## Starting design

The target was a SnoaL-like domain-containing protein from Pseudonocardiaceae, and the binder was a nanobody. No experimental measurements were used; all structures and binding effects were computational predictions.

Target sequence: MTATPETWIGRYYELCGAKDIDRAMEFWAPEGVLRFANFDPLVGRELIHSTLSELVNSWVKETHTLLNLWELTGGLVAFEMDVAFDRHDGQHVSVPGAAVCRVDGERFLEQRIYVDMAPVFAATAGV

Starting nanobody, numbered sequentially along the chain: QVQLQESGGGLVQAGGSLRLSCAASGNPFNTGLSGWYRQAPGKEREFVAAILLGFMPYYADSVKGRFTISRDNAKNTVYLQMNSLKPEDTAVYYCASNLPLYWGQGTQVTVSS

The target's helical Phe121 was surrounded by the binder's Leu33 (CDR1), Tyr58 (CDR2), Leu99 (CDR3) and framework residues Tyr37 and Phe47. CDR2 also covered the target's loop residues Phe39 and Leu42 and the helix bearing Thr51, Glu54 and Leu55. Hydrogen bonds joined the backbone of binder Leu33 to target Ser58, and binder Tyr37 and Tyr58 to the backbone of target Phe121 and Met117, respectively. Each mutant was compared with its parent, the best design up to that point.

## Mutant 1: T31Q

Thr31 in CDR1 grazed target Glu54 and Asn57. Computationally, the binder carrying T31Q bound comparably to the parent, which was kept. Glutamine also brushed target Ser58 but gained no firm hold, and binder Tyr58 lost its hydrogen bond. The position seemed peripheral.

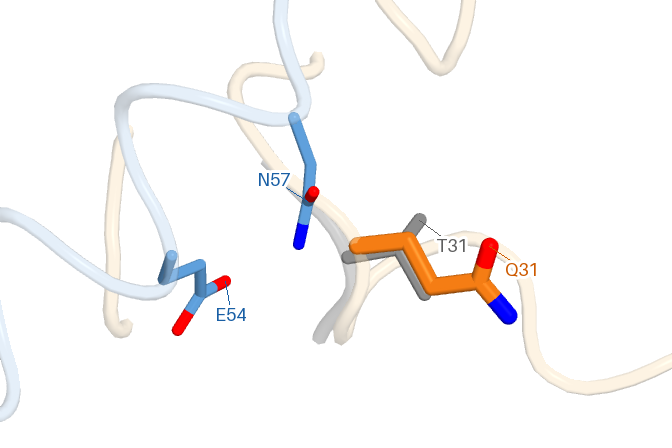
T31Q near target Glu54 and Asn57, with the old side chain gray, the new one orange and target residues blue. These views use one predicted model apiece and draw its polar contacts as dashes; the discussion ignores those that don't recur across predictions.

## Mutant 2: L99W

Leu99 in CDR3 rested against target Trp59 and Phe121. The binder bearing L99W was predicted to stick as well as the parent and was not retained. Tryptophan kept Phe121 but left Trp59, and binder Tyr58 lost its hydrogen bond. The larger ring apparently fitted without adding useful packing.

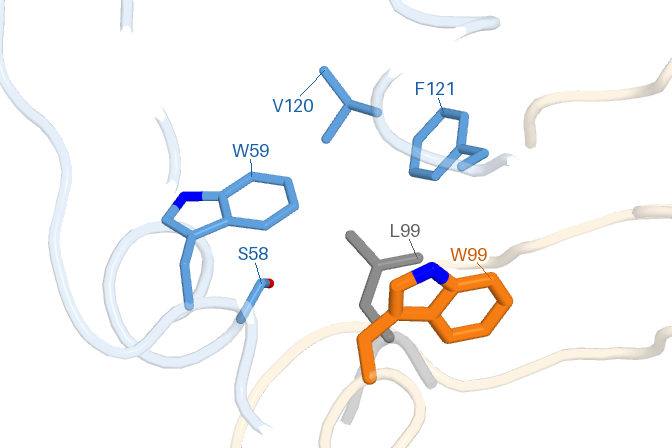
L99W with target Ser58, Trp59, Val120 and Phe121.

## Mutant 3: F55M

Phe55 in CDR2 lightly touched target Leu42, Leu47 and Thr51. For the F55M variant, predicted binding was about the same, so the parent stayed. Flexible methionine settled against Leu47, but binder Leu53 left Thr51 and binder Tyr58 left target Met117. Gains and losses may have canceled.

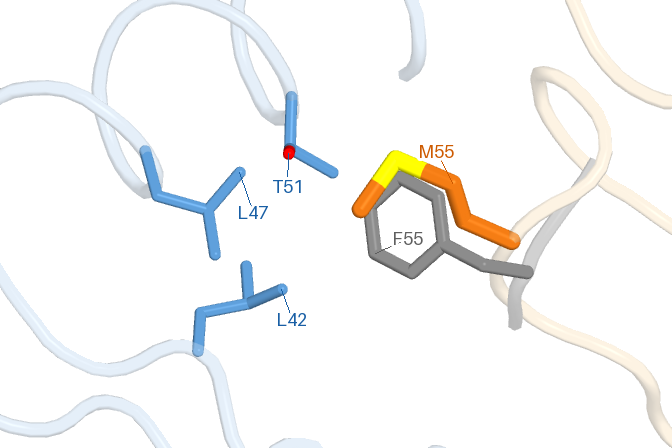
F55M with target Leu42, Leu47 and Thr51.

## Mutant 4: N30G/F55I/Y58H

Asn30 in CDR1 grazed target Glu54, and Phe55 skimmed the target's Leu42 patch. Tyr58 lay against target Asn38, Phe39, Met117 and Phe121. Computationally, this mutant bound far less favorably than the parent and was dropped. It could not be placed reliably on the target. A smaller, more polar ring at 58 may have suited that largely hydrophobic site poorly, though no mutation was isolated.

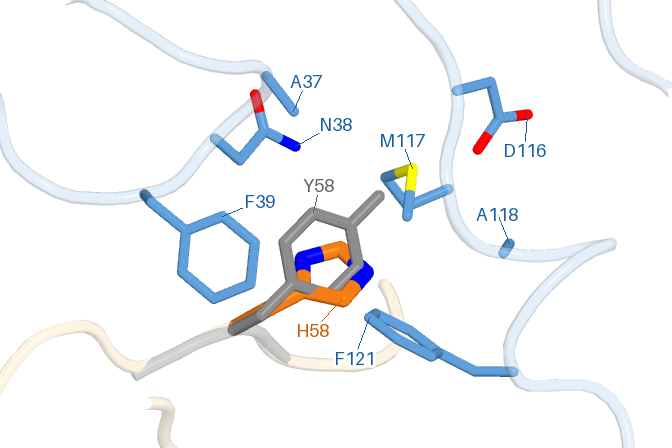
Y58H, laid onto the earlier design's pose, near target Asn38, Phe39, Met117 and Phe121.

## Mutant 5: M56P/N98D/L101N

Met56 in CDR2 contacted target Phe39, Leu42 and Thr51. In CDR3, Asn98 brushed target Ser58 and His88, and Leu101 leaned on His88. The mutant was predicted to stick far worse than the parent and was discarded. Its binding geometry was uncertain. Proline would remove methionine's hydrophobic reach and constrain the loop, a plausible but unproven cause.

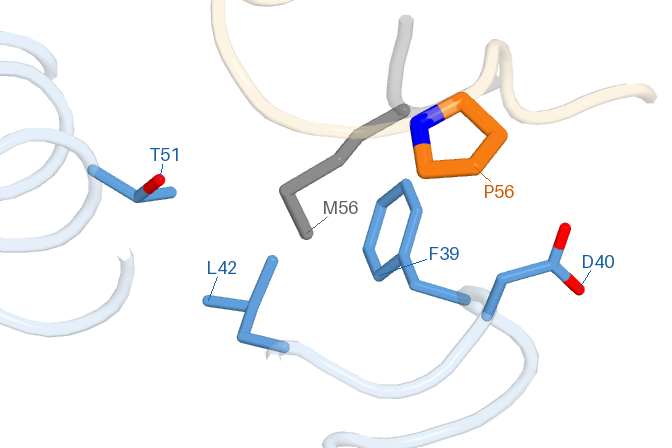
M56P with target Phe39, Asp40, Leu42 and Thr51.

## Mutant 6: G32L

Gly32 in CDR1 made glancing contact with target Glu54 and Ser58. For the G32L variant, predicted binding was worse, and the parent stayed. Leucine only grazed Glu54, and binder Met56 lost target Thr51. The loop may need glycine's small size or backbone freedom beside this helix.

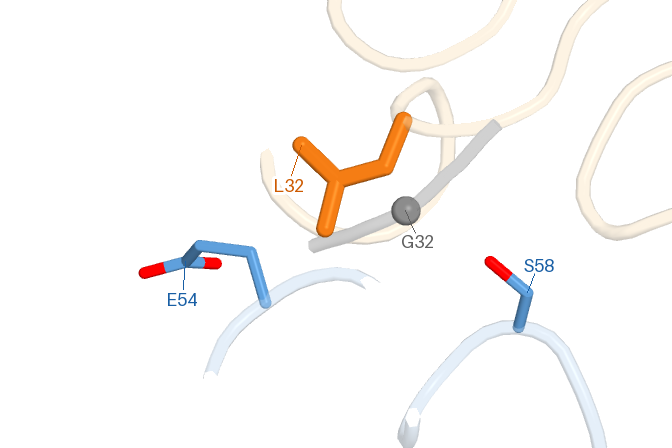
G32L with target Glu54 and Ser58.

## Mutant 7: L101S

Leu101 in CDR3 lay against the target's loop residue His88. Computationally, the binder carrying L101S bound comparably to the parent and was not adopted. Serine only brushed target His88 and Asp89, and binder Tyr58 lost its hydrogen bond. Hydrophobic bulk at 101 appeared dispensable.

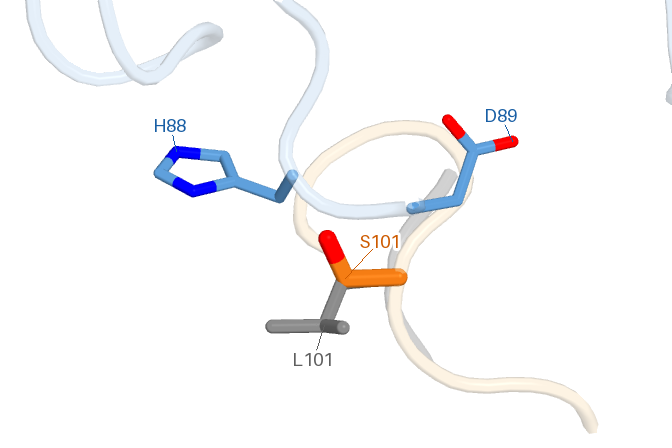
L101S with target His88 and Asp89.

## Mutant 8: L53I/Y58N/L99Y

Leu53 in CDR2 contacted target Thr51 and Glu54. Tyr58 spanned target Phe39, Met117 and Phe121, while Leu99 met target Trp59 and Phe121. The mutant was predicted to stick far worse than the parent and was rejected. No dependable pose emerged. Changing two neighbors of Phe121, one to a small polar residue, may have disrupted that hydrophobic cluster.

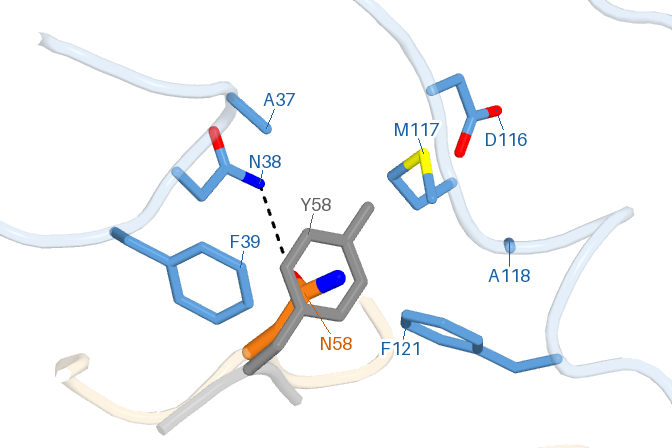
Y58N near target Asn38, Phe39, Met117 and Phe121.

## Mutant 9: L52Y/N98Q

Leu52 in CDR2 sat against target Leu55, and Asn98 grazed target Ser58 and His88. For this variant, predicted binding was far worse, so the parent remained. The model left its position on the target unresolved. Tyrosine may have been too bulky against the helix, but its effect could not be separated from that of N98Q.

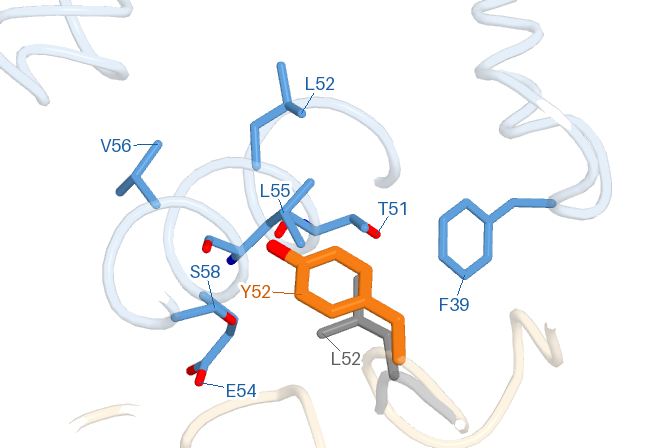
L52Y, laid onto the earlier design's pose, near target Phe39, Thr51, Glu54 and Leu55.

## Mutant 10: N30D/Y58R

Asn30 lay at the edge of target Glu54, and Tyr58 covered the target's Phe39 and Phe121 patch. Computationally, the binder carrying N30D/Y58R bound far less favorably than the parent and was dropped. No trustworthy complex was obtained. Aspartate could have repelled Glu54, and arginine would have brought charge into a hydrophobic site; either might have contributed.

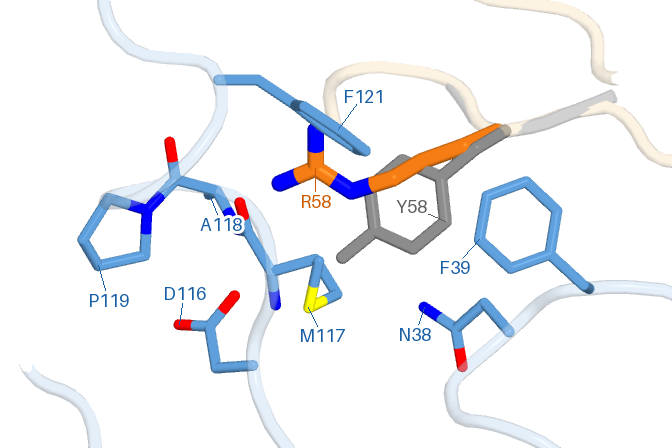
Y58R, laid onto the earlier design's pose, near target Phe39, Asp116, Met117 and Phe121.

## Mutant 11: L53T

Leu53 rested on the target helix at Thr51 and Glu54. The binder bearing L53T was predicted to stick better and became the parent. Threonine kept the Glu54 contact, and the binder's framework Arg71 formed a salt bridge with that glutamate. The smaller, polar side chain may have made room for the charge pair. The gain came despite binder Tyr37 losing its packing against target Phe121 and Tyr58 losing its hydrogen bond.

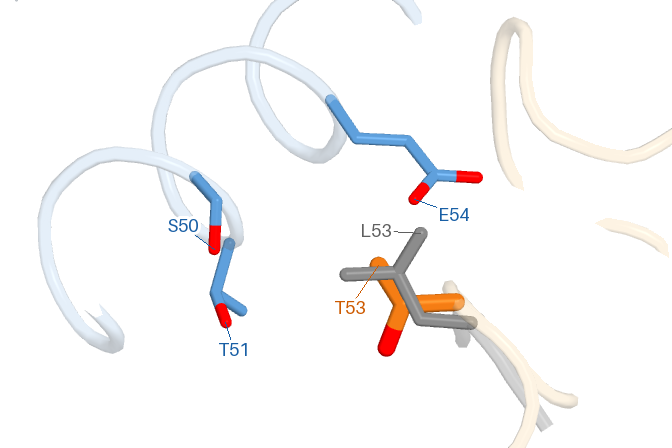
L53T with target Ser50, Thr51 and Glu54.

## Mutant 12: L101E

Leu101 still leaned on target His88. For the L101E variant, predicted binding was about the same, and the L53T parent was kept. Glutamate held the His88 contact, while binder Leu33 gained target Leu55 and binder Asn98 gained target Ser58. As with serine, the position appeared to tolerate polarity without benefiting from it.

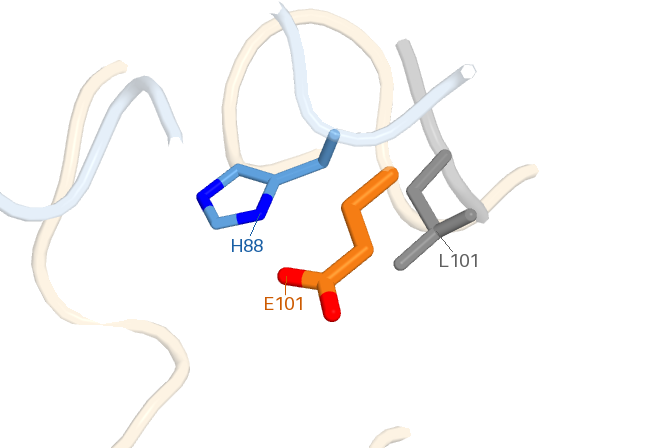
L101E with target His88.

## Mutant 13: F29D/P57A/L101E

Phe29 in CDR1 grazed target Glu54, Pro57 in CDR2 grazed target Phe39, and Leu101 contacted target His88. Computationally, this mutant bound more favorably and became the parent. Asp29 made no lasting contact, while Ala57 and Glu101 kept their predecessors' partners.

Elsewhere, the backbone of binder Asn30 hydrogen-bonded to target Asn57, binder Leu33 gained target Leu55, and binder Phe55 moved from target Leu47 to Leu42. Binder Thr53 and Arg71 both let go of target Glu54. Since L101E alone had been neutral, the gain probably involved F29D, P57A or the combination, perhaps through loop reshaping.

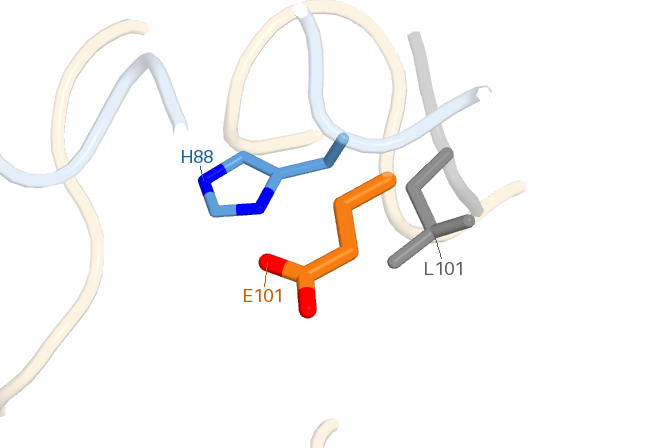
L101E in the triple mutant, with target His88.

## Mutant 14: L33V/E101D

Leu33 contacted target Leu55, Ser58, Trp59 and Phe121, and its backbone hydrogen-bonded to Ser58. Glu101 lay against target His88. The binder bearing L33V/E101D was predicted to stick worse than the parent and was set aside. Asp101 kept His88, but Val33 retained only packing against Ser58, and the binder's hydrogen bonds to target Asn57 disappeared. Valine's shorter reach was the likelier cause, though it was not tested alone.

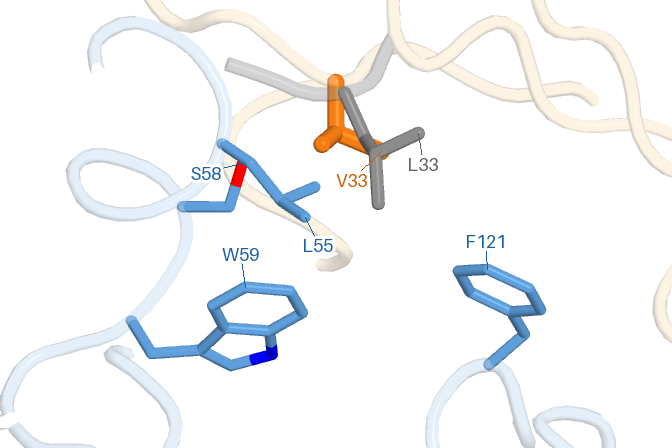
L33V with target Leu55, Ser58, Trp59 and Phe121.

## Mutant 15: T31I/F55V/Y58L

Thr31 brushed target Glu54 and Asn57, and Phe55 contacted target Leu42. Tyr58 met target Phe39 and Phe121 and now hydrogen-bonded to the backbone of target Ala118. For this variant, predicted binding was worse, and the parent stayed. Ile31 remained peripheral, Val55 only grazed target Asp40, and Leu58 kept both phenylalanines without the hydrogen bond. Binder Asn30 also lost its bond to target Asn57. Shrinking both CDR2 aromatics may have cost hydrophobic coverage.

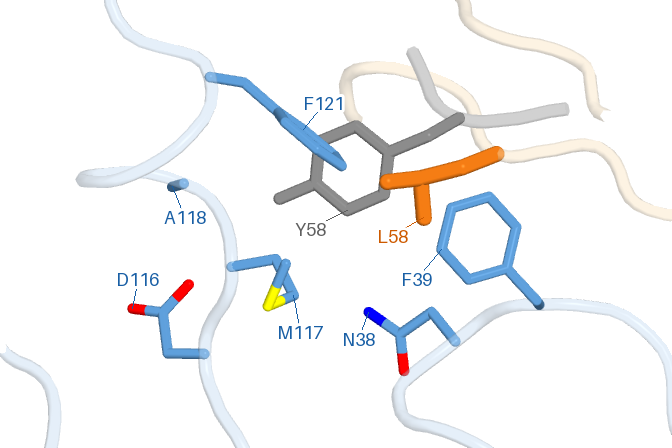
Y58L near target Asn38, Phe39, Met117, Ala118 and Phe121.

## Mutant 16: G54V/Y58W

Gly54 in CDR2 had no persistent target contact, while Tyr58 bridged target Phe39 and Phe121. Computationally, the binder carrying G54V/Y58W bound more favorably and became the parent. Val54 also stayed clear of the target. Trp58 kept both phenylalanines and reached target Phe36, as did binder Met56, and the salt bridge from binder Arg71 to target Glu54 returned. The broad indole probably suited this aromatic patch, although valine may have helped by shaping the loop.

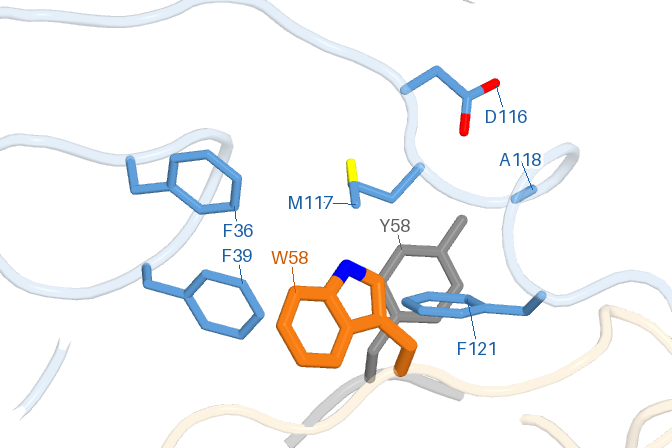
Y58W near target Phe36, Phe39, Met117 and Phe121.

## Mutant 17: G32K

Gly32 skimmed target Glu54, Asn57 and Ser58. The binder bearing G32K was predicted to stick worse than the parent and was not kept. Lysine merely brushed Glu54 despite its opposite charge, and neighboring binder Leu33 lost target Leu55 and its hydrogen bond to Ser58. Together with G32L, this suggested that a long side chain here disturbed the seating of CDR1.

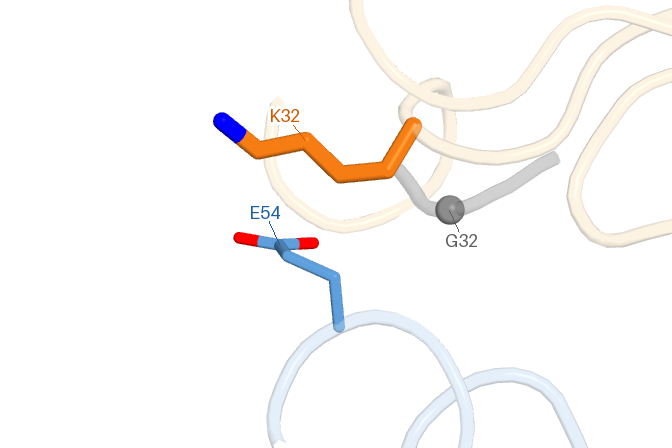
G32K near target Glu54, with the old binder laid onto the new pose.

## Mutant 18: P100G

Pro100 in CDR3 pressed against the target's loop residue Asp89. For the P100G variant, predicted binding was better, and it became the parent. Glycine only grazed Asp89, and binder Leu33 lost target Trp59, so these contact changes did not explain the gain. A more flexible CDR3 may have settled more easily.

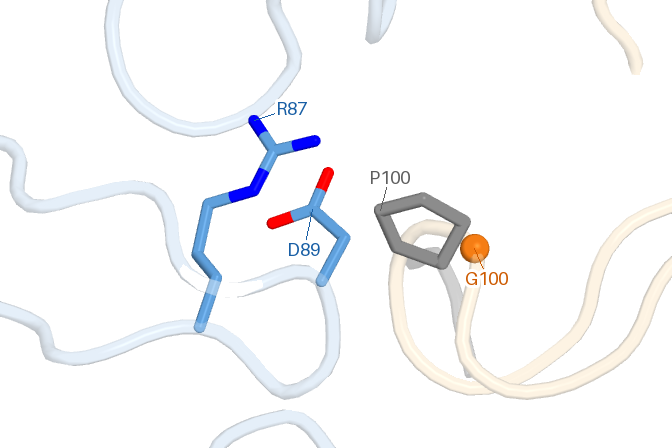
P100G with target Arg87 and Asp89.

## Final design

The best design carried F29D/L53T/G54V/P57A/Y58W/P100G/L101E. It had a confidently modeled interface and was predicted to bind far better than the starting nanobody.

Final sequence: QVQLQESGGGLVQAGGSLRLSCAASGNPDNTGLSGWYRQAPGKEREFVAAILTVFMAWYADSVKGRFTISRDNAKNTVYLQMNSLKPEDTAVYYCASNLGEYWGQGTQVTVSS

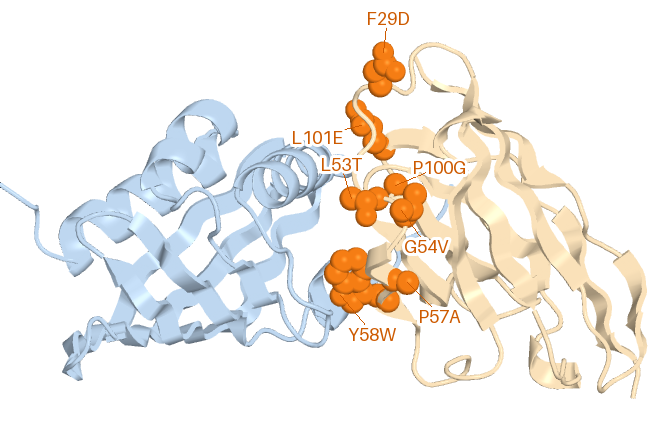
The final complex, with the target pale blue, the binder pale orange and side chains that differ from the start as orange spheres.

## What this target wants

The predictions favored hydrophobic coverage of target Phe121 and Phe39, with a large aromatic such as tryptophan at binder position 58. In the final model, binder Phe47 and Leu99 also met Phe121, while Met56 covered target Phe36 and Phe39, and Phe55 covered target Leu42 and Leu47. Binder Tyr37 hydrogen-bonded to the Phe121 backbone, and framework Arg45 contacted target Ala123 and Val127.

Along the target helix from Thr51 to Ser58, the predictions favored keeping leucine at binder positions 33 and 52 and glycine at 32. They preferred a small polar threonine at 53, with binder Arg71 pairing with target Glu54. In CDR3, they favored glycine over proline at 100, accepted serine or glutamate at 101, and placed Asn98 in a hydrogen bond to the backbone of target Asn57.

The clearest thing to avoid was bulk at binder position 32. Designs with smaller or charged residues at 58, valine at 33, tyrosine at 52 or proline at 56 were also predicted to bind worse, although each carried other mutations that could share the blame.